# Substitutions in a minibinder against an Hpt domain-containing protein

The target is an Hpt domain-containing protein.

Target sequence: MPEEALFDPQIIHTLAANLGNKALAYRFLSDYLDLLPRRKSRIIDALGDRDPEVAMDAILSLKITSAMVGAQDAENRCRILQSLVTQGNLGTAALEATALGNSIDALAADAQQILTFHDLLSPGGG

Starting binder sequence: MSDEERRREEIEALRARIYELLRRAAKYLSHDEIDWLLEAIDVAAEGGSERSLRAIERILERALRR

Co-folded model of the target and the binder:
């Protein structure tokens, strides 16, 4: 699982090619990574507070944006969290949110490689 | 109807479908992410690129999948 599809860079690369604008495509990935810690914390905090409405909103925000950038493992973990919260199983959901946190750390490392290559190819750096 | 006019109609139909998907997704997105999507849609539509618009559409459809 970890070797296979934590992040599918083809979504970003295909969008960059189709738009003819690499800077635009990689800006989306950069924005996603900047928000990732806050989105994760919001899920964990809402489950710790036993607030299923806030948890669901936070889960869906991370799920949808993960699907958009190709972060398949994070997206799939959010689907599991969504189901558990819908069932009212907040205890198991909190455990799954910890696993999501570990997945996010691996995702950030993979995506940072992509951003590093983008920075090397960008004129001016900045 | 000319081929150019047909293409423009297809672009506008795709744009309309994407705006509806964005409306459904918007409460889950940051302002920066919404601005990004609006810019990507405008770039794709101004370039007359059905392929780019379909890529954006598929991204949003997949994201909104249950």
């Amino acid at each position: 699982m970890p070797e296979e599809a934590l992040f599918d860079p083809q979504i970003i690369h295909t969008l960059a090619a189709n738009l003819g604008n690499k800077a635009l495509a990689y800006r989306f990935l950069s924005d996603y990574l900047d928000l990732l810690p806050r989105r994760k914390s919001r899920i964990i905090d809402a489950l710790g507070d036993r607030d299923p409405e806030v948890a669901m909103d936070a889960i869906l925000s991370l799920k949808i944006t993960s699907a958009m950038v190709g972060a398949q493992d994070a997206e799939n973990r959010c689907r599991i969290l969504q189901s558990l919260v819908t069932q009212g199983n907040l205890g198991t959901a909190a455990l799954e949110a910890t696993a999501l946190g570990n997945s996010i750390d691996a995702l950030a490392a993979d995506a940072q490689q992509i951003l590093t290559f983008h920075d090397l190819l960008s004129p001016g750096g900045g | 109807m000319s081929d150019e006019e047909r293409r423009r109609e297809e672009i506008e139909a795709l744009r309309a479908r994407i705006y509806e998907l964005l409306r459904r997704a918007a409460k889950y997105l940051s302002h920066d992410e919404i601005d990004w999507l609006l810019e990507a849609i405008d770039v794709a539509a101004e370039g007359g690129s059905e392929r780019s618009l379909r890529a954006i559409e598929r991204i949003l459809e997949r994201a909104l999948r249950r």

All structures here are computed, and every outcome is a prediction from a modeled interface, not a measurement.

## The polar rim

The first mutant, R62N, is predicted to be neutral. In binder helix 3, R62 rests against target A67, hydrogen-bonds to its backbone and forms a salt bridge with target E75. The shorter asparagine gives these up and only grazes target R79, which suggests that they contribute little. The starting design is kept.

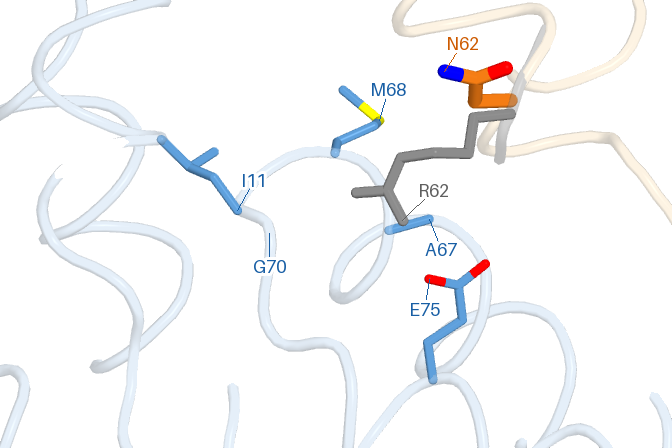
R62N near target A67, M68 and E75, with the old side chain in gray, the new one in orange and target residues in blue. Dashes in these pictures mark polar contacts in a single prediction; some don't hold up in repeat predictions, and the text doesn't count them.

Together, K27R and E39A are predicted to be deleterious. Binder R27 forms a salt bridge with target D57, which the lysine hardly reached. Binder A39 loses the glutamate's salt bridge with target R27 and most of its contact with target L24, while binder R62 stops packing against target A67. The losses may outweigh the gain, but neither substitution is isolated, and the pair is dropped.

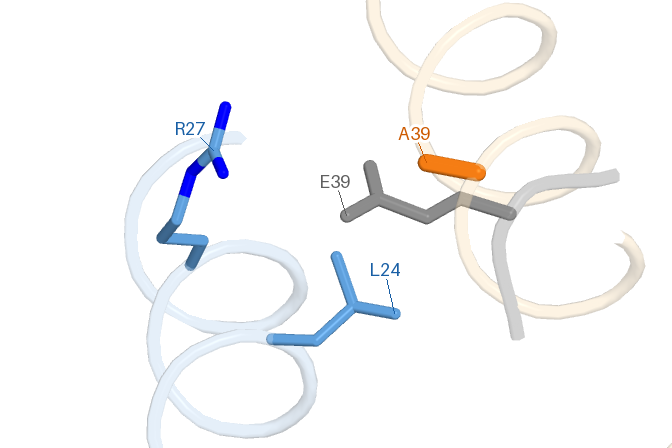
E39A beside target L24 and R27.

## The hydrophobic face around target F28 and M68

The combination of L29F, E39S, V43I and A63V is predicted to be strongly deleterious. In the binder loop, F29 presses against target F28, T65 and M68, where leucine made only light contacts. Binder S39 loses the salt bridge with target R27, I43 stays peripheral, and V63 keeps the contact with target I64. Binder A40 gains target L19, but R62 loses its hold on target A67. The added bulk may shift how the helices sit, and none of it is kept.

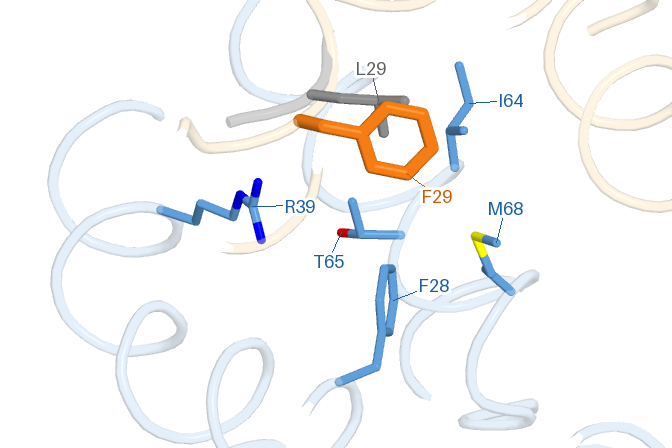
L29F among target F28, R39, I64, T65 and M68.

A mutant carrying D32E, W36G, V43Y and I59L is predicted to be beneficial. In binder helix 2, D32 lay close to the like-charged target D31, whereas the longer E32 packs against it, perhaps with more freedom to turn its charge away. Glycine removes the tryptophan's packing against target L15, L24, R27 and F28, along with its hydrogen bond to the L24 backbone. Binder Y43 only brushes target G20, and L59 keeps target M68 but loses I11.

Meanwhile, binder L29, L37 and A40 settle against target M68, F28 and L19, respectively. Removing the large indole may let the surfaces fit more closely, although no single substitution can be credited. All four are carried forward.

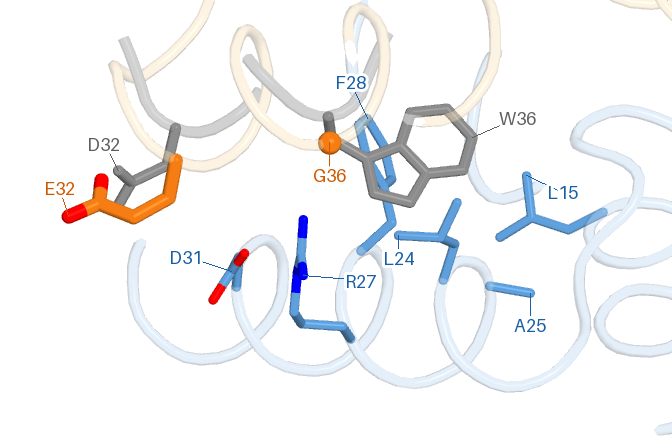
W36G and D32E with target L15, L24, R27, F28 and D31.

For Y28F, L29W, E33Q and A63L together, the prediction is strongly deleterious. Binder F28 keeps the tyrosine's packing but loses a backbone hydrogen bond to target S61. Binder W29 extends beyond target M68 to F28 and T65, and L63 adds target A67. Binder Q33 trades the salt bridge with target R39 for a hydrogen bond to D31. Elsewhere, binder L37 leaves target M68, and E39 leaves target L24 and R27. Crowding and lost charge pairing are both plausible causes, and the mutant is discarded.

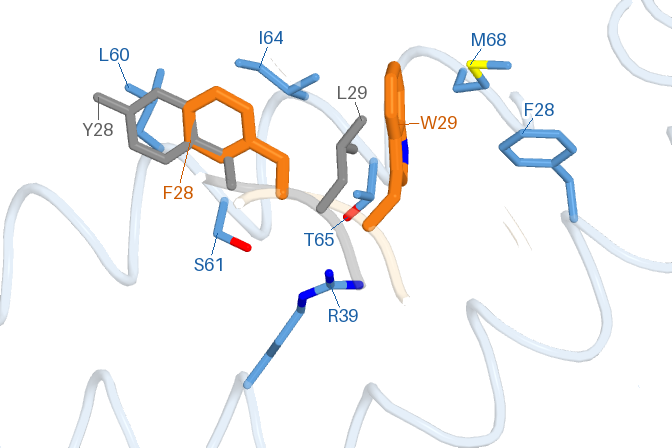
Y28F and L29W with target F28, R39, S61, I64 and M68.

## Helix 2 and the patch around target L19 and L24

Pairing K27R with A40M is predicted to be beneficial. Binder R27 again forms a salt bridge with target D57. Where binder A40 reached only target L19, the long, flexible methionine lies against L15, L19, L24 and F28, covering much of the nonpolar patch once occupied by binder W36. Binder Y43 gains target L24, and S52 gains target L19 and a hydrogen bond to the N18 backbone, while L37 loses target M68.

Filling this patch is a likely explanation, though the new salt bridge may share the credit. Both substitutions join the best design so far.

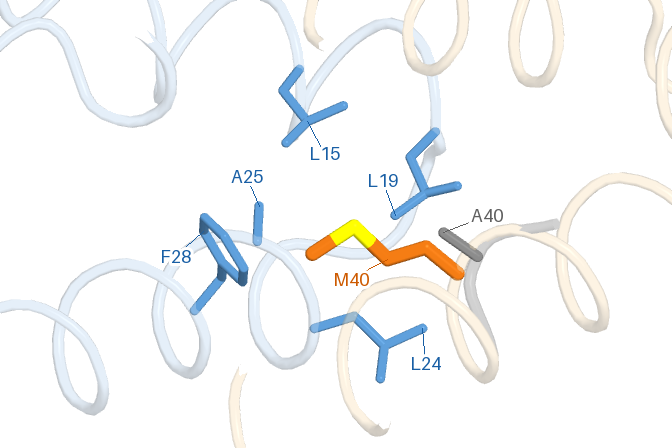
A40M among target L15, L19, L24, A25 and F28.

On its own, E39A is predicted to be neutral. Alanine gives up the salt bridge with target R27 and nearly all contact with target L24. Charge pairs at an interface edge compete with water, which may make this one dispensable here. The contacts do not explain why E39A fared poorly with K27R in the starting design. Binder E39 stays.

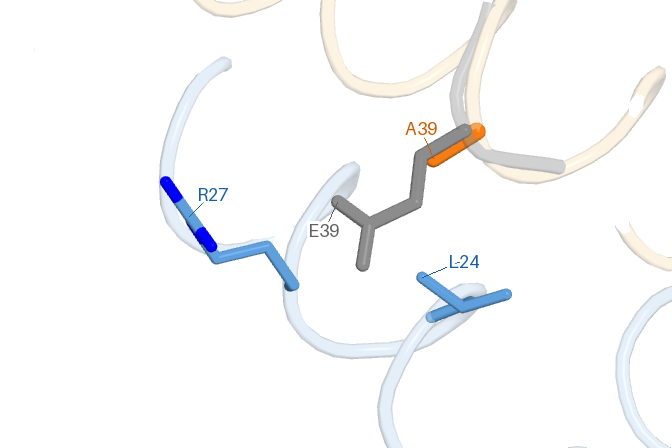
E39A next to target L24 and R27.

L37H with A44P is predicted to be strongly deleterious. Binder H37 keeps the leucine's contact with target F28 and adds M68, but brings a polar ring onto a nonpolar surface. Binder P44 loses the alanine's faint contact with target L19, and proline tends to distort a helix. Although binder L60 gains target M68, binder E32, E33 and E39 all lose packing, consistent with a disturbed helix 2. Either substitution could be responsible, and neither is kept.

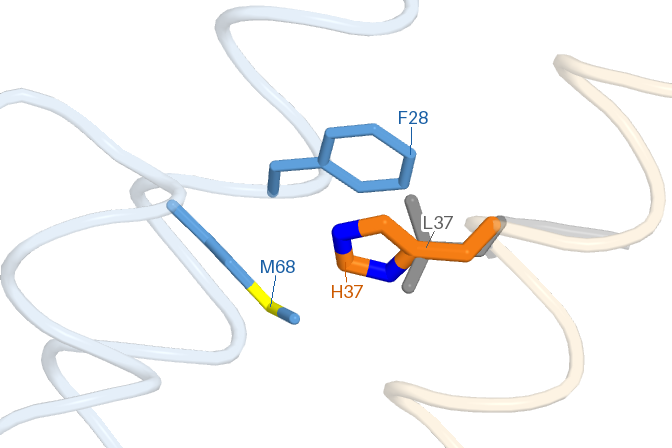
L37H with target F28 and M68.

The single substitution S52G is predicted to be beneficial. In binder helix 3, serine hydrogen-bonds to the backbone of target N18 and lies against L19. Glycine instead makes a backbone-to-backbone hydrogen bond with N18, and binder R62 regains its hydrogen bond to the target A67 backbone. Having no side chain probably lets the main chains approach more closely. G52 is carried forward.

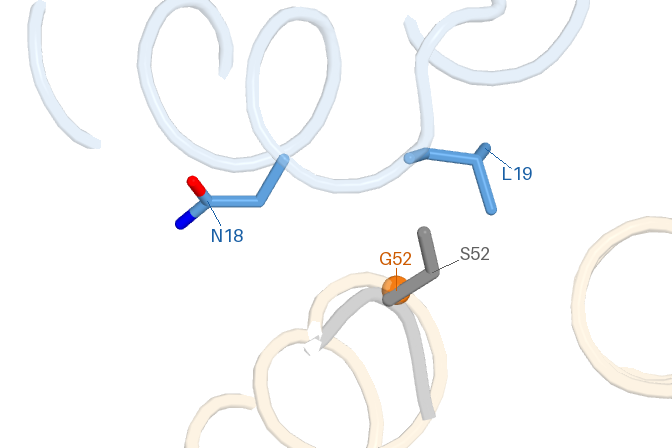
S52G beside target N18 and L19.

## The acidic residues of helix 2

With G52 in place, E39A is again predicted to be neutral. The salt bridge with target R27 and the packing against target L24 disappear, as does the salt bridge between binder R62 and target E75. Neither charge pair seems essential, and the best design so far is unchanged.

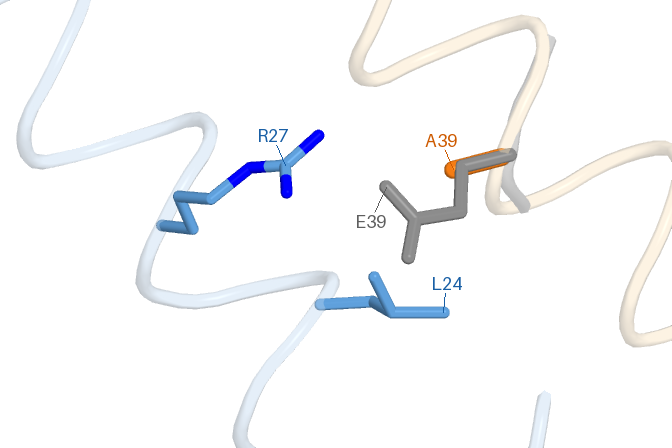
E39A and the neighboring target residues L24 and R27.

The charge reversal E33R is predicted to be strongly deleterious. Binder E33 lies against target F28 and pairs with target R39. Arginine contacts target F28, D31 and Y32 and hydrogen-bonds to the F28 backbone, but it places a positive charge beside R39. Binder E32 also loses its packing against target D31. Turning attraction into repulsion appears to cost much more than the added contacts return, so E33 stays.

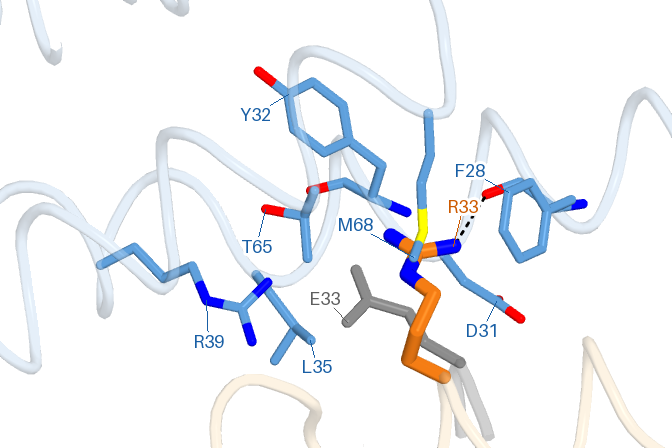
E33R among target F28, D31, Y32 and R39.

## The binder's C-terminal end and the interface edges

A63G combined with R66A gives a neutral prediction. Binder G63 only skims target I64 and M68, which alanine packed against. Binder A66 exchanges a backbone hydrogen bond to target R79 for one to K63, and also leans on that lysine. Binder L59 gains target L15 and F28, R62 gains target I11 but loses its salt bridge with E75, and L29 leaves target M68. These shifts seem to cancel, and the pair is not adopted.

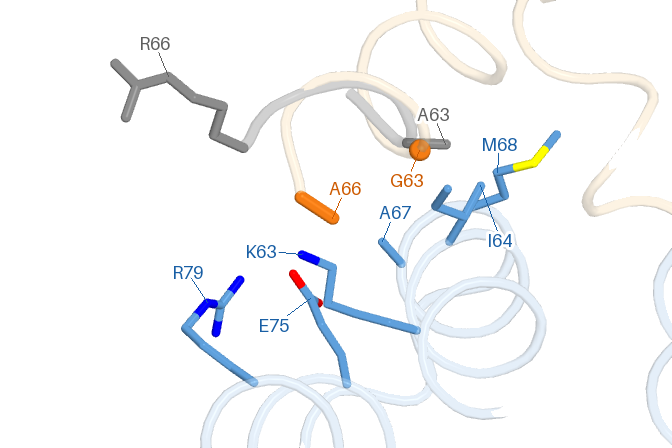
R66A and A63G near target K63, I64, M68 and R79, with the old binder laid onto the new pose.

The mutant with H31R, E39A, Y43F and L59M is predicted to be neutral. Binder position 31 makes no lasting target contact with either side chain, and A39 sheds the same contacts as before. Binder Y43 by now lies against target L19, N21 and L24, and phenylalanine preserves this packing without the hydrogen bond to the G20 backbone. Binder M59 keeps target M68 and adds L15. The conservative changes appear tolerated, though offsetting effects are possible. None is carried forward.

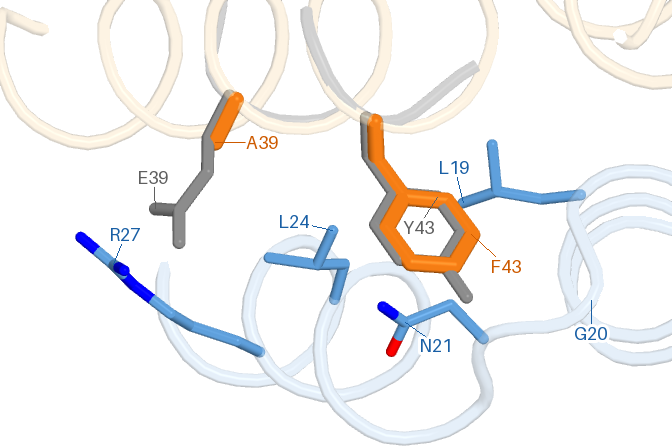
Y43F and E39A with target L19, G20, N21, L24 and R27.

For E39A with R65N, the predicted effect is neutral. Binder A39 again releases target R27 and most of L24, while N65 loses the arginine's glancing contacts with target K63 and R79. Binder R66 picks up a backbone hydrogen bond to target K63 and a salt bridge with E75, but also nears the positive R79. The tail seems able to rearrange with little net effect, and the best design so far stands.

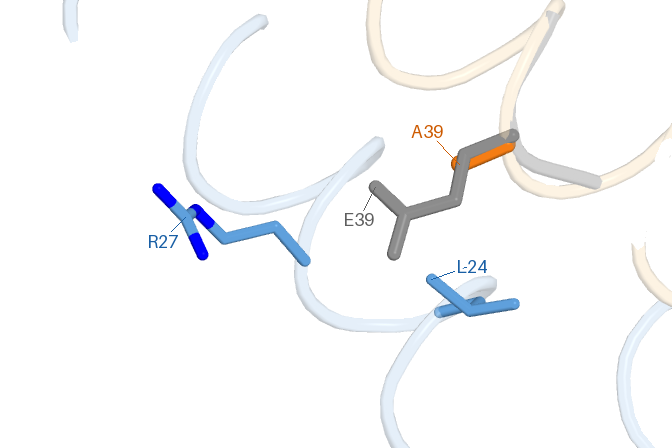
E39A shown with target L24 and R27.

## Along the target helix from L60 to M68

Y28F, L29G, L37Q and R58P together are predicted to be strongly deleterious. The mutant cannot be placed reliably on the target, so there are no new contacts to interpret. Beforehand, binder Y28 lay against target L60, S61 and I64, L29 against target M68, and L37 against target F28, while R58 grazed target N18. Removing both leucines probably weakens the hydrophobic center, and proline may disrupt helix 3. The set is discarded.

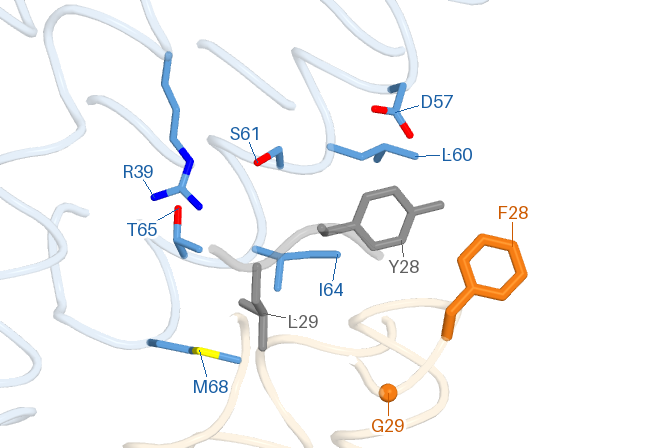
Y28F and L29G near target R39, L60, S61, I64 and M68, with the mutant laid onto the earlier design's pose.

R62Y is predicted to be neutral. Tyrosine keeps the packing against target A67, loses the hydrogen bond to its backbone, and replaces the salt bridge with target E75 by a hydrogen bond. Binder L37 gains target M68 as L29 loses it. As with asparagine earlier, the position appears permissive, and R62 is retained.

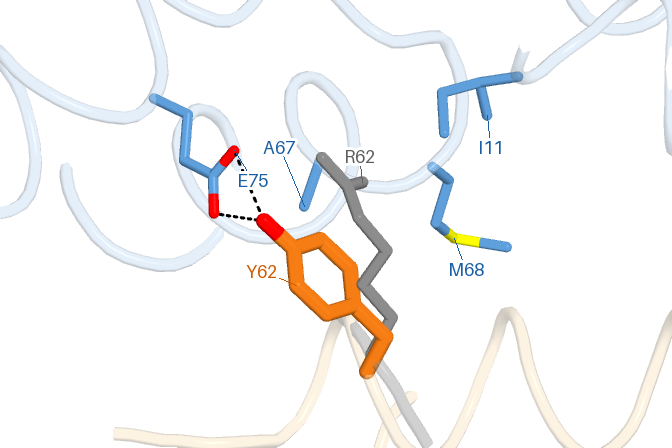
R62Y beside target I11, A67, M68 and E75.

## The whole interface

The best design overall carries K27R, D32E, W36G, A40M, V43Y, S52G and I59L. It is predicted to be a large improvement on the starting design, and its interface is modeled with confidence.

Final binder sequence: MSDEERRREEIEALRARIYELLRRAARYLSHEEIDGLLEMIDYAAEGGSERGLRAIERLLERALRR

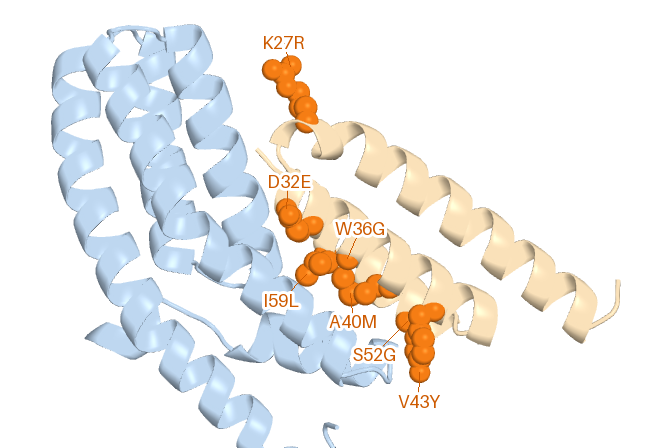
The final complex, with the target in pale blue, the binder in pale orange and side chains that differ from the start as orange spheres.

The predictions favor a binder that covers the target's hydrophobic face with side chains sized to fit. Binder M40 spans target L15, L19, L24 and F28, with glycine at 36 and an aromatic ring at 43 nearby. Binder L37 meets target F28, while L29, L59 and A63 gather around target M68, and Y28 lies along target L60, S61 and I64. These positions were only changed in combinations, so the evidence supports the arrangement more firmly than any one residue.

Single substitutions give the clearest preferences. At binder position 33, the predictions strongly favor glutamate over arginine opposite target R39. At position 52, they favor glycine over serine against the backbone of target N18. Binder R27 pairs with target D57, though its own contribution is unresolved, and binder positions 39, 62, 65 and 66 tolerate change in at least some backgrounds.

The predictions disfavor a positive charge beside target R39. They also disfavor combinations that put large aromatics at binder position 29 with bulkier residues at 63, or polar residues at 37 with proline in a helix. Against this target, extra contacts alone do not predict better binding, and matching size and charge appears to matter more.